The target is filamentous hemagglutinin from Gammaproteobacteria.

Target sequence: MSASAAEHVQEGQVWHYQTRAGEESSQLYIVQIDRHEKLGPIYHIALDGLKLRNPNIEGGLQTDLPHLPIGEAALQSSVTQLISSGAPMPDVSEGYGHWKAAFDAGEGGIFTIPVGQAVGYIEEIVNQ

Starting minibinder sequence: NDEEKLKRFVEKYRNWPKREVRKRKKITEKEQKKLNKLVDKNVDRAFKFAKRVAGGDLKELKKLFTIIIIILVQIILQHV

Co-folded model of the target and the binder:
Amino acid sequence: MSASAAEHVQEGQVWHYQTRAGEESSQLYIVQIDRHEKLGPIYHIALDGLKLRNPNIEGGLQTDLPHLPIGEAALQSSVTQLISSGAPMPDVSEGYGHWKAAFDAGEGGIFTIPVGQAVGYIEEIVNQ
Amino acid sequence: NDEEKLKRFVEKYRNWPKREVRKRKKITEKEQKKLNKLVDKNVDRAFKFAKRVAGGDLKELKKLFTIIIIILVQIILQHV
Repeated sequence: MSASAAEHVQEGQVWHYQTRAGEESSQLYIVQIDRHEKLGPIYHIALDGLKLRNPNIEGGLQTDLPHLPIGEAALQSSVTQLISSGAPMPDVSEGYGHWKAAFDAGEGGIFTIPVGQAVGYIEEIVNQ
Repeated sequence: NDEEKLKRFVEKYRNWPKREVRKRKKITEKEQKKLNKLVDKNVDRAFKFAKRVAGGDLKELKKLFTIIIIILVQIILQHV
């Protein structure tokens, strides 16, 4: 058995992943990978093609999440098929900067749950 | 104590987003008050959520809460 495509996740890749129902066209962008001595790879991803209900925005429907930090096991459990390599990446730099500041201060963390579940958590929070 | 430290941590992540939104959106005082209420609501929701998921693990609560707050701030800056 050859290694799965998920074992070769690299910056600049776009992946299909196990989405929430109705969001099957959503794509996952591997924008940046940080290497952490204890946590291993930290994947900074962006998502498009979402149908996230958010009453706080015009139209009530959010189509992207600009930045999520996620661990290797959670990412590997989420991605299904490589779409492309070397794609233009969404700009995550603002969210990354805020995350990095908190993480370096020992205050931040990463998601260790599947990507679709993380999306659902954000939707739940904005609709409470 | 841990409870008071947690309260100060939560207030840091309530006040920081308000400053960031004010700085980036260049808005009237009325609009700022409205967005401050949204930030307060998001912080309260995020805390309740993180507490539920992390259970009694204070370190995991703080990490999850911080991830969520940063994501919610980016949503406000980009979509609200």

All structures and outcomes here are computed predictions, not laboratory measurements.

## Candidate 1

On a quick pass, Arg45→Tyr/Gln78→Phe seems to hurt predicted binding badly. The binder's Arg45, on helix 2, hydrogen-bonds to the target backbone at Val126 and Gln128. Tyrosine stays against target Ile125 and Gln128 but makes neither bond. Phe78, on helix 3, gives up the glutamine's contact with target Pro66, and the binder shifts position. Either replacement could be responsible, and the starting design remains the template.

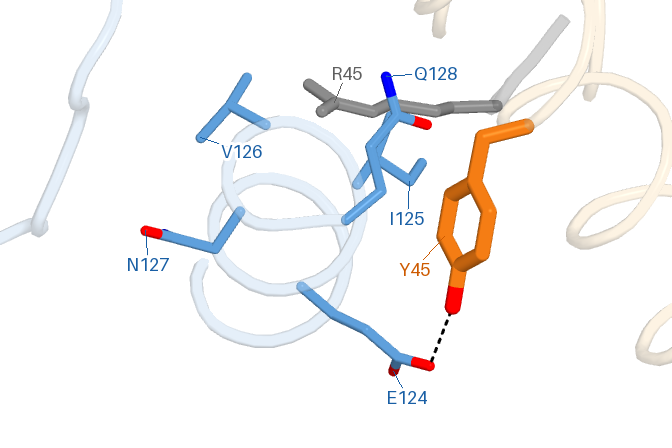
Arg45→Tyr near target Ile125, Val126 and Gln128, with the old side chain gray, the new one orange and target residues blue. Each close-up shows one of several predicted models, with close polar atoms joined by dashes; the text goes by what most predictions agree on, which may be fewer bonds.

## Candidate 2

Variant Ile75→Leu/His79→Met behaves as an improved binder in the model and becomes the template. Both positions lie toward the end of binder helix 3. Leu75 keeps the isoleucine's contacts with target Gln62 and Leu65. Met79 gives up the histidine's hydrogen bond to target Asp64 and lies against Asn56 and Ile57. A flexible, nonpolar side chain may suit this loop, though the two replacements cannot be credited separately.

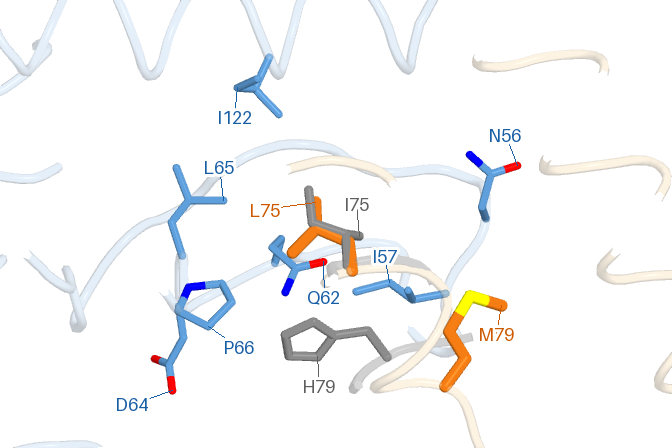
Ile75→Leu/His79→Met with target Asn56, Ile57, Gln62, Asp64 and Leu65.

## Candidate 3

Leu38→Ile/Ile71→Leu against the template: predicted to be weaker. On binder helix 2, position 38 touches target Asn56 either way. On helix 3, Leu71 keeps target Phe111 and Ile122 and also reaches Leu65 and Leu68. These added contacts do not explain the decline, and the pair is dropped.

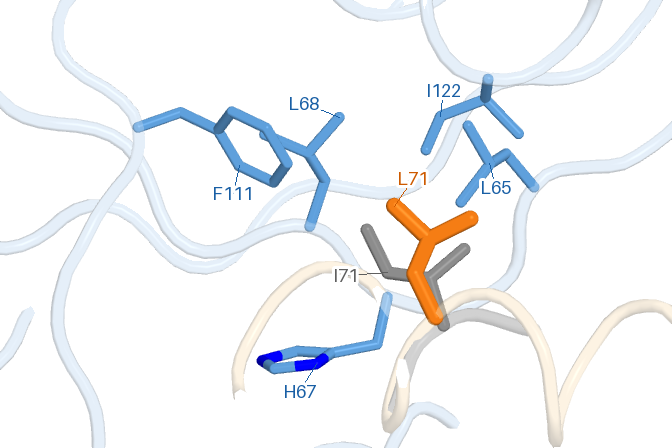
Ile71→Leu among target Leu65, Leu68, Phe111 and Ile122.

## Candidate 4

A first look at Glu20→Trp/Ala46→Val suggests a large loss of predicted binding. Glu20, on binder helix 1, sits near the like-charged target Glu94. Tryptophan removes that repulsion, hydrogen-bonds to Glu94 and keeps contact with His98. Position 46 only grazes target Ile125, before and after. However, binder Gln74 loses its contact with Glu94 and its bond to His98, so the large ring may disturb its neighbor. The template stays.

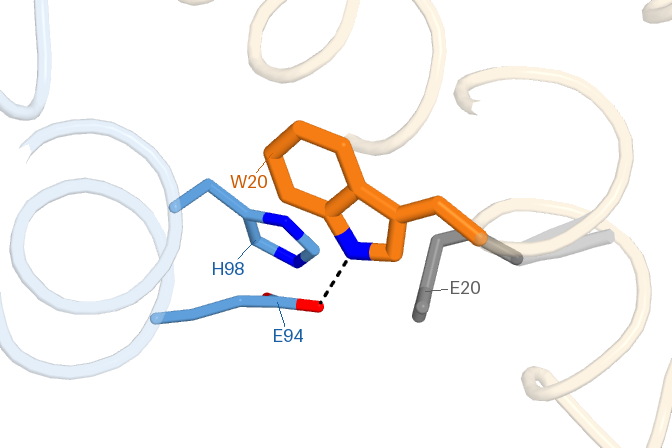
Glu20→Trp beside target Glu94 and His98.

## Candidate 5

Variant Arg45→Thr/Leu75→Tyr is modelled as about equivalent to the template, which is kept. The binder's short Thr45 retains only a contact with target Gln128, losing Ile125 and the backbone hydrogen bonds. Tyr75 leaves target Gln62 and Leu65 for Asn54, Asn56, Ile57 and Val126, and hydrogen-bonds to Asn56. A gain at one position may offset a loss at the other.

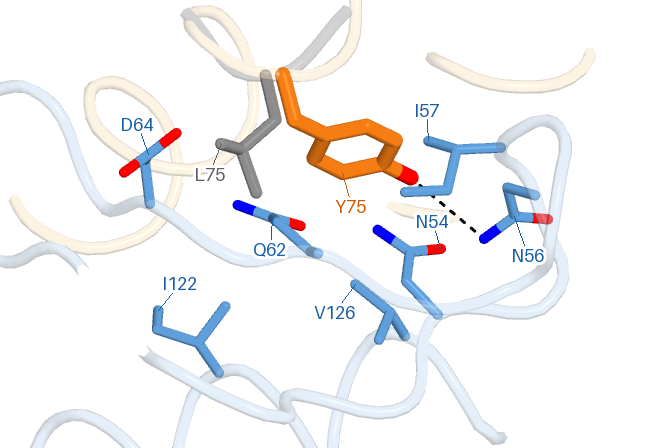
Leu75→Tyr with target Asn54, Asn56, Ile57, Gln62 and Val126.

## Candidate 6

Leu38→Phe/Phe49→Tyr compared with the template: far weaker in the prediction. The binder's Phe38 adds target Val126 to its Asn56 contact. Further along helix 2, Phe49 lies across target Tyr121, Glu124 and Ile125, whereas tyrosine keeps only Tyr121. The salt bridge from binder Arg52 to target Glu124 also disappears. The added hydroxyl may fit poorly against this helix, although Phe38 could share the blame. Neither is kept.

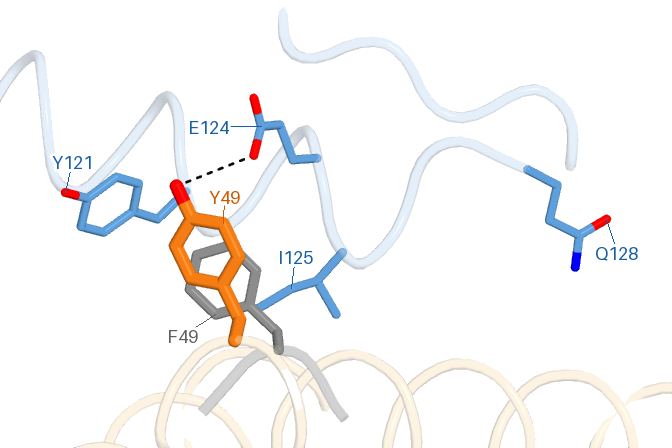
Phe49→Tyr facing target Tyr121, Glu124 and Ile125.

## Candidate 7

At a glance, Glu20→Trp/Ile71→Val seems to hurt computed binding. The binder's Trp20 now hydrogen-bonds to both Glu94 and His98 of the target. Val71, a carbon shorter than isoleucine, keeps target Ile122 but falls short of Phe111, and binder Ile67 loses target Pro69. Looser nonpolar packing is a plausible cause, but Trp20 also appears in the weaker candidate 4. The template is unchanged.

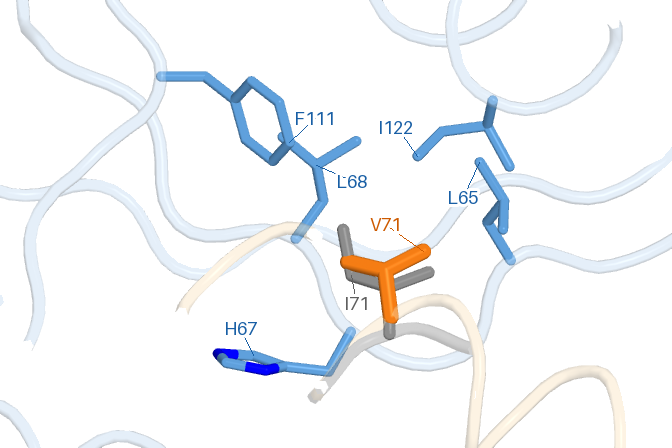
Ile71→Val near target Phe111 and Ile122.

## Candidate 8

Variant Glu20→Met/Leu75→Lys behaves as a compromised binder in the model and is set aside. The binder's Met20 removes the like-charge pairing with target Glu94 and still touches His98. Lys75 keeps target Gln62, trades Leu65 for Pro66 and forms a salt bridge with Asp64. Both changes look electrostatically favorable, but drawing a lysine partly out of water may cost more than the bridge returns.

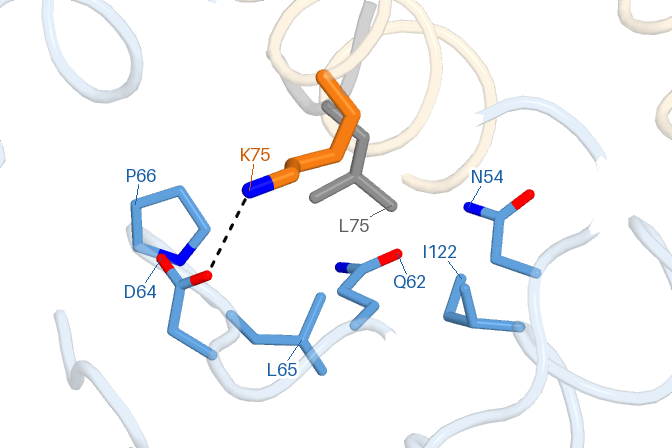
Leu75→Lys with target Gln62, Asp64, Leu65 and Pro66.

## Candidate 9

Leu38→His/Ile71→Pro versus the template: predicted to be much weaker. The binder's His38 moves from target Asn56 to Ile57 and Glu58. Pro71 touches only target Leu68, abandoning Phe111 and Ile122. Proline also lacks the backbone NH that a helix relies on, so it probably strains helix 3 at the center of the interface. Neither replacement is carried forward.

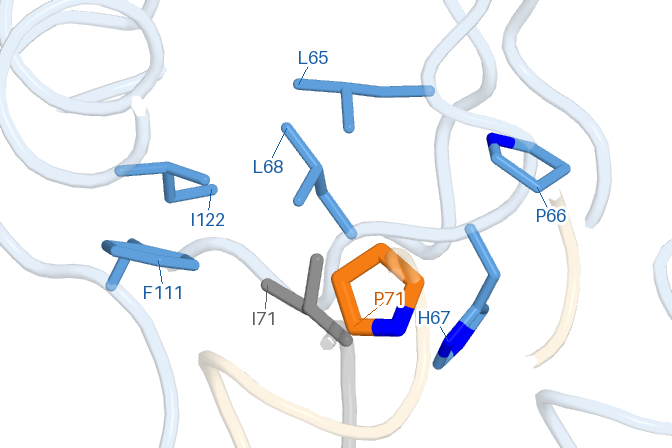
Ile71→Pro with target Leu68, Phe111 and Ile122.

## Candidate 10

A quick pass on Lys12→Ser/Ile70→Trp points to a steep drop in predicted binding. On binder helix 1, Lys12 forms a salt bridge with target Glu107, while serine makes no stable contact. On helix 3, Ile70 rests against target His98 and Trp99. Tryptophan loses Trp99, extends to Gly95 and His67, and hydrogen-bonds to His67. The lost charge pair and the added bulk may both count, and the template stays.

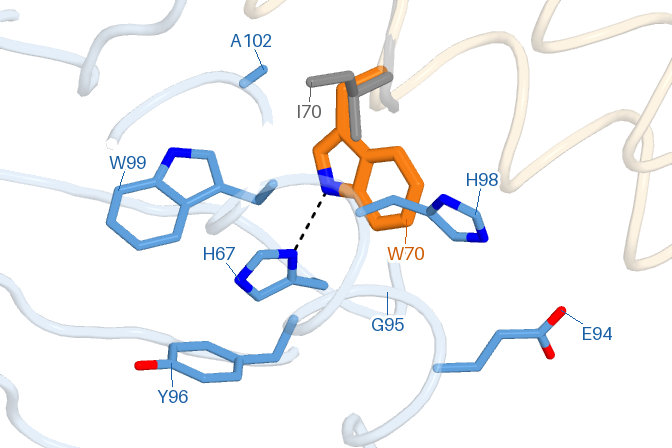
Ile70→Trp among target His67, Gly95, His98 and Trp99.

## Candidate 11

Variant Arg45→Lys/Leu72→Phe is modelled as a severely compromised binder and is dropped. The binder's Lys45 keeps the positive charge and the contacts with target Ile125 and Gln128. It hydrogen-bonds to Gln128 but loses the backbone bond to Val126. Phe72, on helix 3, presses against target Val126, which leucine only brushes. Lysine's single amino group may be a poor substitute for arginine's broad bonding head, though the new ring could also crowd the site.

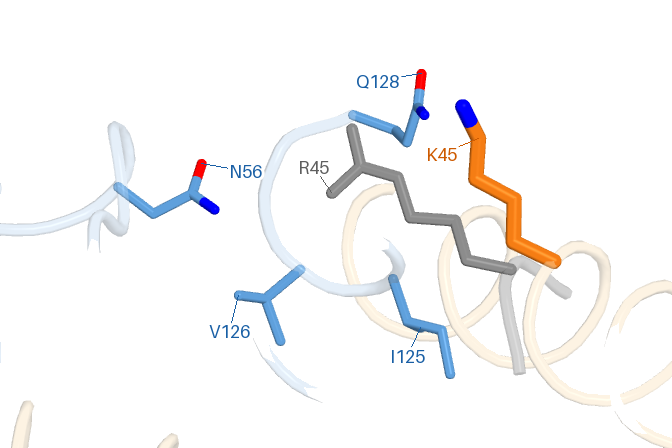
Arg45→Lys beside target Ile125, Val126 and Gln128.

## Candidate 12

Arg45→Lys/Leu77→Phe against the template: far weaker by prediction, so the template holds. Binder position 77 hardly reaches target Glu94 with either side chain. Lys45 bonds to the target backbone at Gln128 but again misses Val126, and binder Gln74 loses its bond to target His98, as it does in candidate 11. Two similar outcomes with different partners cast suspicion on lysine, though it is never tested alone.

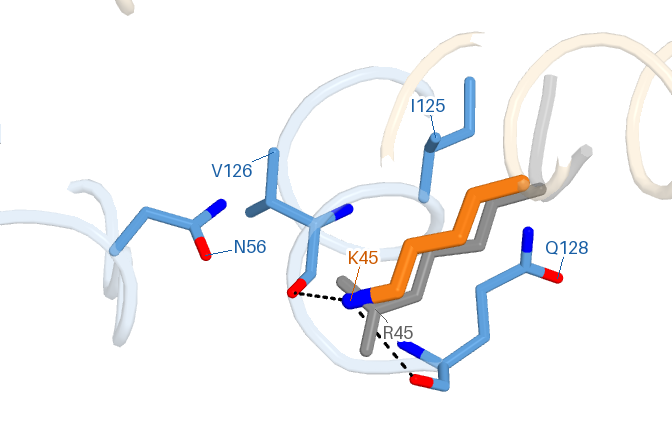
Arg45→Lys with target Asn56, Ile125, Val126 and Gln128.

## Candidate 13

On a first pass, Glu20→Gln/Gln74→Leu seems to hurt modelled binding greatly. The binder's Gln20 sheds the negative charge and still touches target His98. Gln74, on helix 3, hydrogen-bonds to target His98 and the backbone of Gly95. Leucine occupies much the same place, against Pro66, Glu94 and Gly95, but can make neither bond. This spot probably prefers a polar side chain, and the pair is discarded.

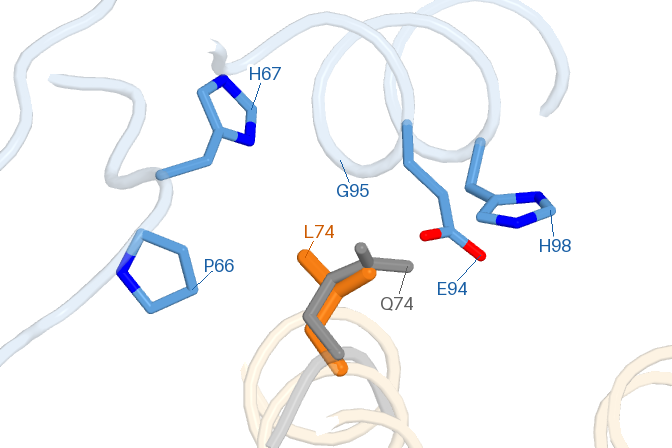
Gln74→Leu near target Pro66, Glu94, Gly95 and His98.

## Candidate 14

Variant Phe9→Lys/Ile68→Met behaves as a much poorer binder in the model and is not kept. On binder helix 1, Lys9 adds a salt bridge to the existing contact with target Glu107, but nearby Tyr13 loses its hydrogen bond to that residue. On helix 3, Met68 keeps target Ile122 and Ile125 and adds Phe111 and Tyr121. The contacts alone do not account for so large a loss.

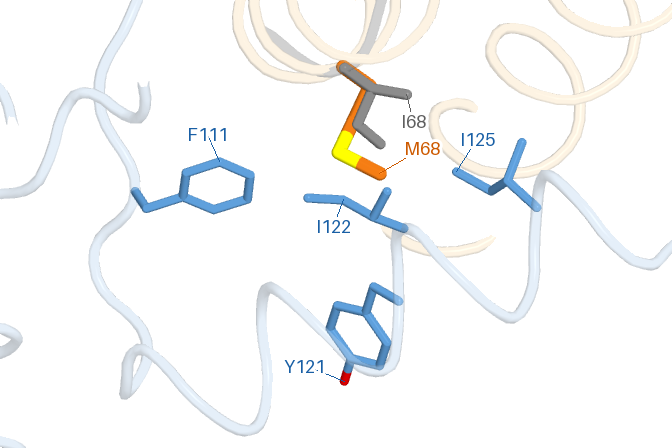
Ile68→Met among target Phe111, Tyr121, Ile122 and Ile125.

## Candidate 15

Lys12→Gln/Leu75→Phe compared with the template: expected to be far weaker. The binder's Gln12 reduces the salt bridge with target Glu107 to a neutral hydrogen bond. Phe75 keeps target Gln62 but loses Leu65, without finding the new partners that tyrosine does in candidate 5. Either change may matter, though the result echoes the loss of the same salt bridge in candidate 10. The template stays.

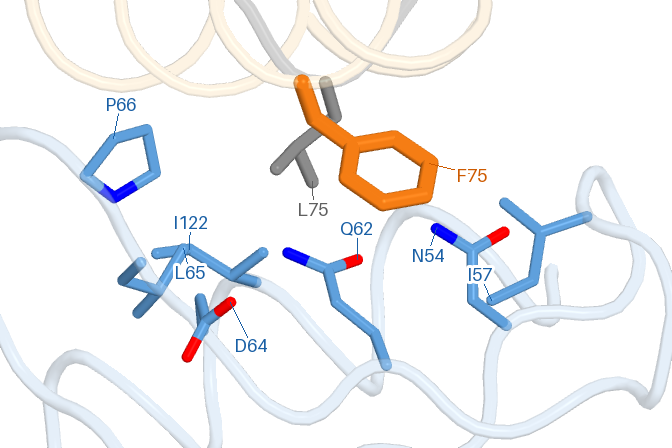
Leu75→Phe with target Gln62, Asp64 and Leu65.

## Candidate 16

A quick look at Asn42→Tyr/Phe49→Leu suggests that it helps predicted binding, and it becomes the template. On binder helix 2, Asn42 has no lasting target contact. Tyrosine spans the gap, hydrogen-bonding to target Asn56 and resting against Ile125 and Val126. The smaller Leu49 keeps target Tyr121, Glu124 and Ile125. Binder Val53 now reaches Tyr121, and Arg45 moves its backbone bond from target Val126 to Ile125. Helix 2 may sit more snugly, but neither replacement is isolated.

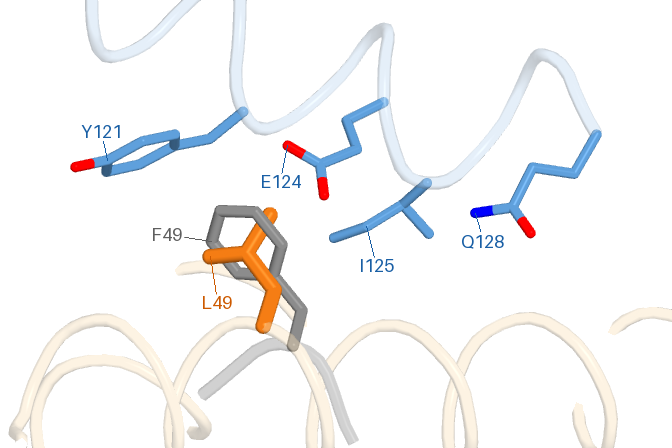
Phe49→Leu against target Tyr121, Glu124 and Ile125.

## Candidate 17

Variant Leu38→Phe/Ile67→Tyr is predicted to be a badly compromised binder and is rejected. In the template, Leu38 touches target Asn56, and Ile67, on helix 3, nestles among target Pro69, Gly109, Ile110 and Phe111. The model cannot place the variant reliably, so its new contacts are unknown. Tyrosine may be too large for that pocket, but Phe38 also appears in the much weaker candidate 6.

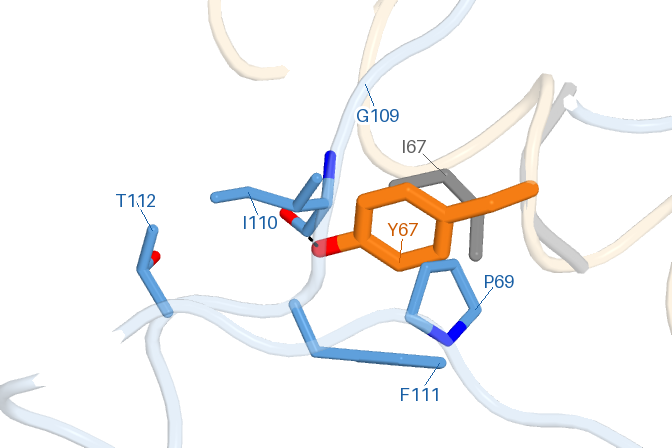
Ile67→Tyr with target Pro69, Gly109, Ile110 and Phe111.

## Final design

The best design is candidate 16, which carries Asn42→Tyr/Phe49→Leu/Ile75→Leu/His79→Met. It is predicted to bind far better than the starting design, with a confidently modelled interface.

Final sequence: NDEEKLKRFVEKYRNWPKREVRKRKKITEKEQKKLNKLVDKYVDRAFKLAKRVAGGDLKELKKLFTIIIIILVQLILQMV

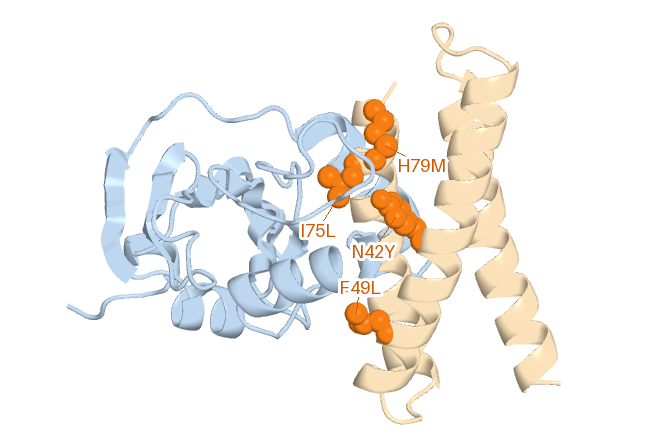
The whole final complex, with the target pale blue, the binder pale orange and the side chains that differ from the start as orange spheres.

## What the target wants

Replacements were tested in pairs, so preferences at single positions are inferences.

The predictions favor a core of medium-sized aliphatic side chains on binder helix 3. Ile67, Ile68, Ile70 and Ile71 cover the target surface formed by Pro69, Trp99, Phe111, Ile122 and Ile125. Gln74 supplies a hydrogen bond to target His98, while Leu75 and Met79 meet the target loop around Asn56, Ile57, Gln62 and Leu65.

On binder helix 2, the favored arrangement is Tyr42 linking target Asn56 to Ile125 and Val126, Arg45 bonding to the nearby target backbone, a nonpolar Leu49, and Arg52 pairing with target Glu124. On helix 1, the predictions favor keeping Lys12 and Tyr13 against target Glu107.

They disfavor large aromatics at binder positions 67 and 70, proline at 71, lysine at 45, tyrosine at 49, leucine at 74 and neutral residues at 12. No candidate that replaces binder Glu20 improves, despite that residue's like charge with target Glu94. Extra contacts or salt bridges are no guarantee of better predicted binding: both improving candidates leave the isoleucine core intact and refine the surfaces around it.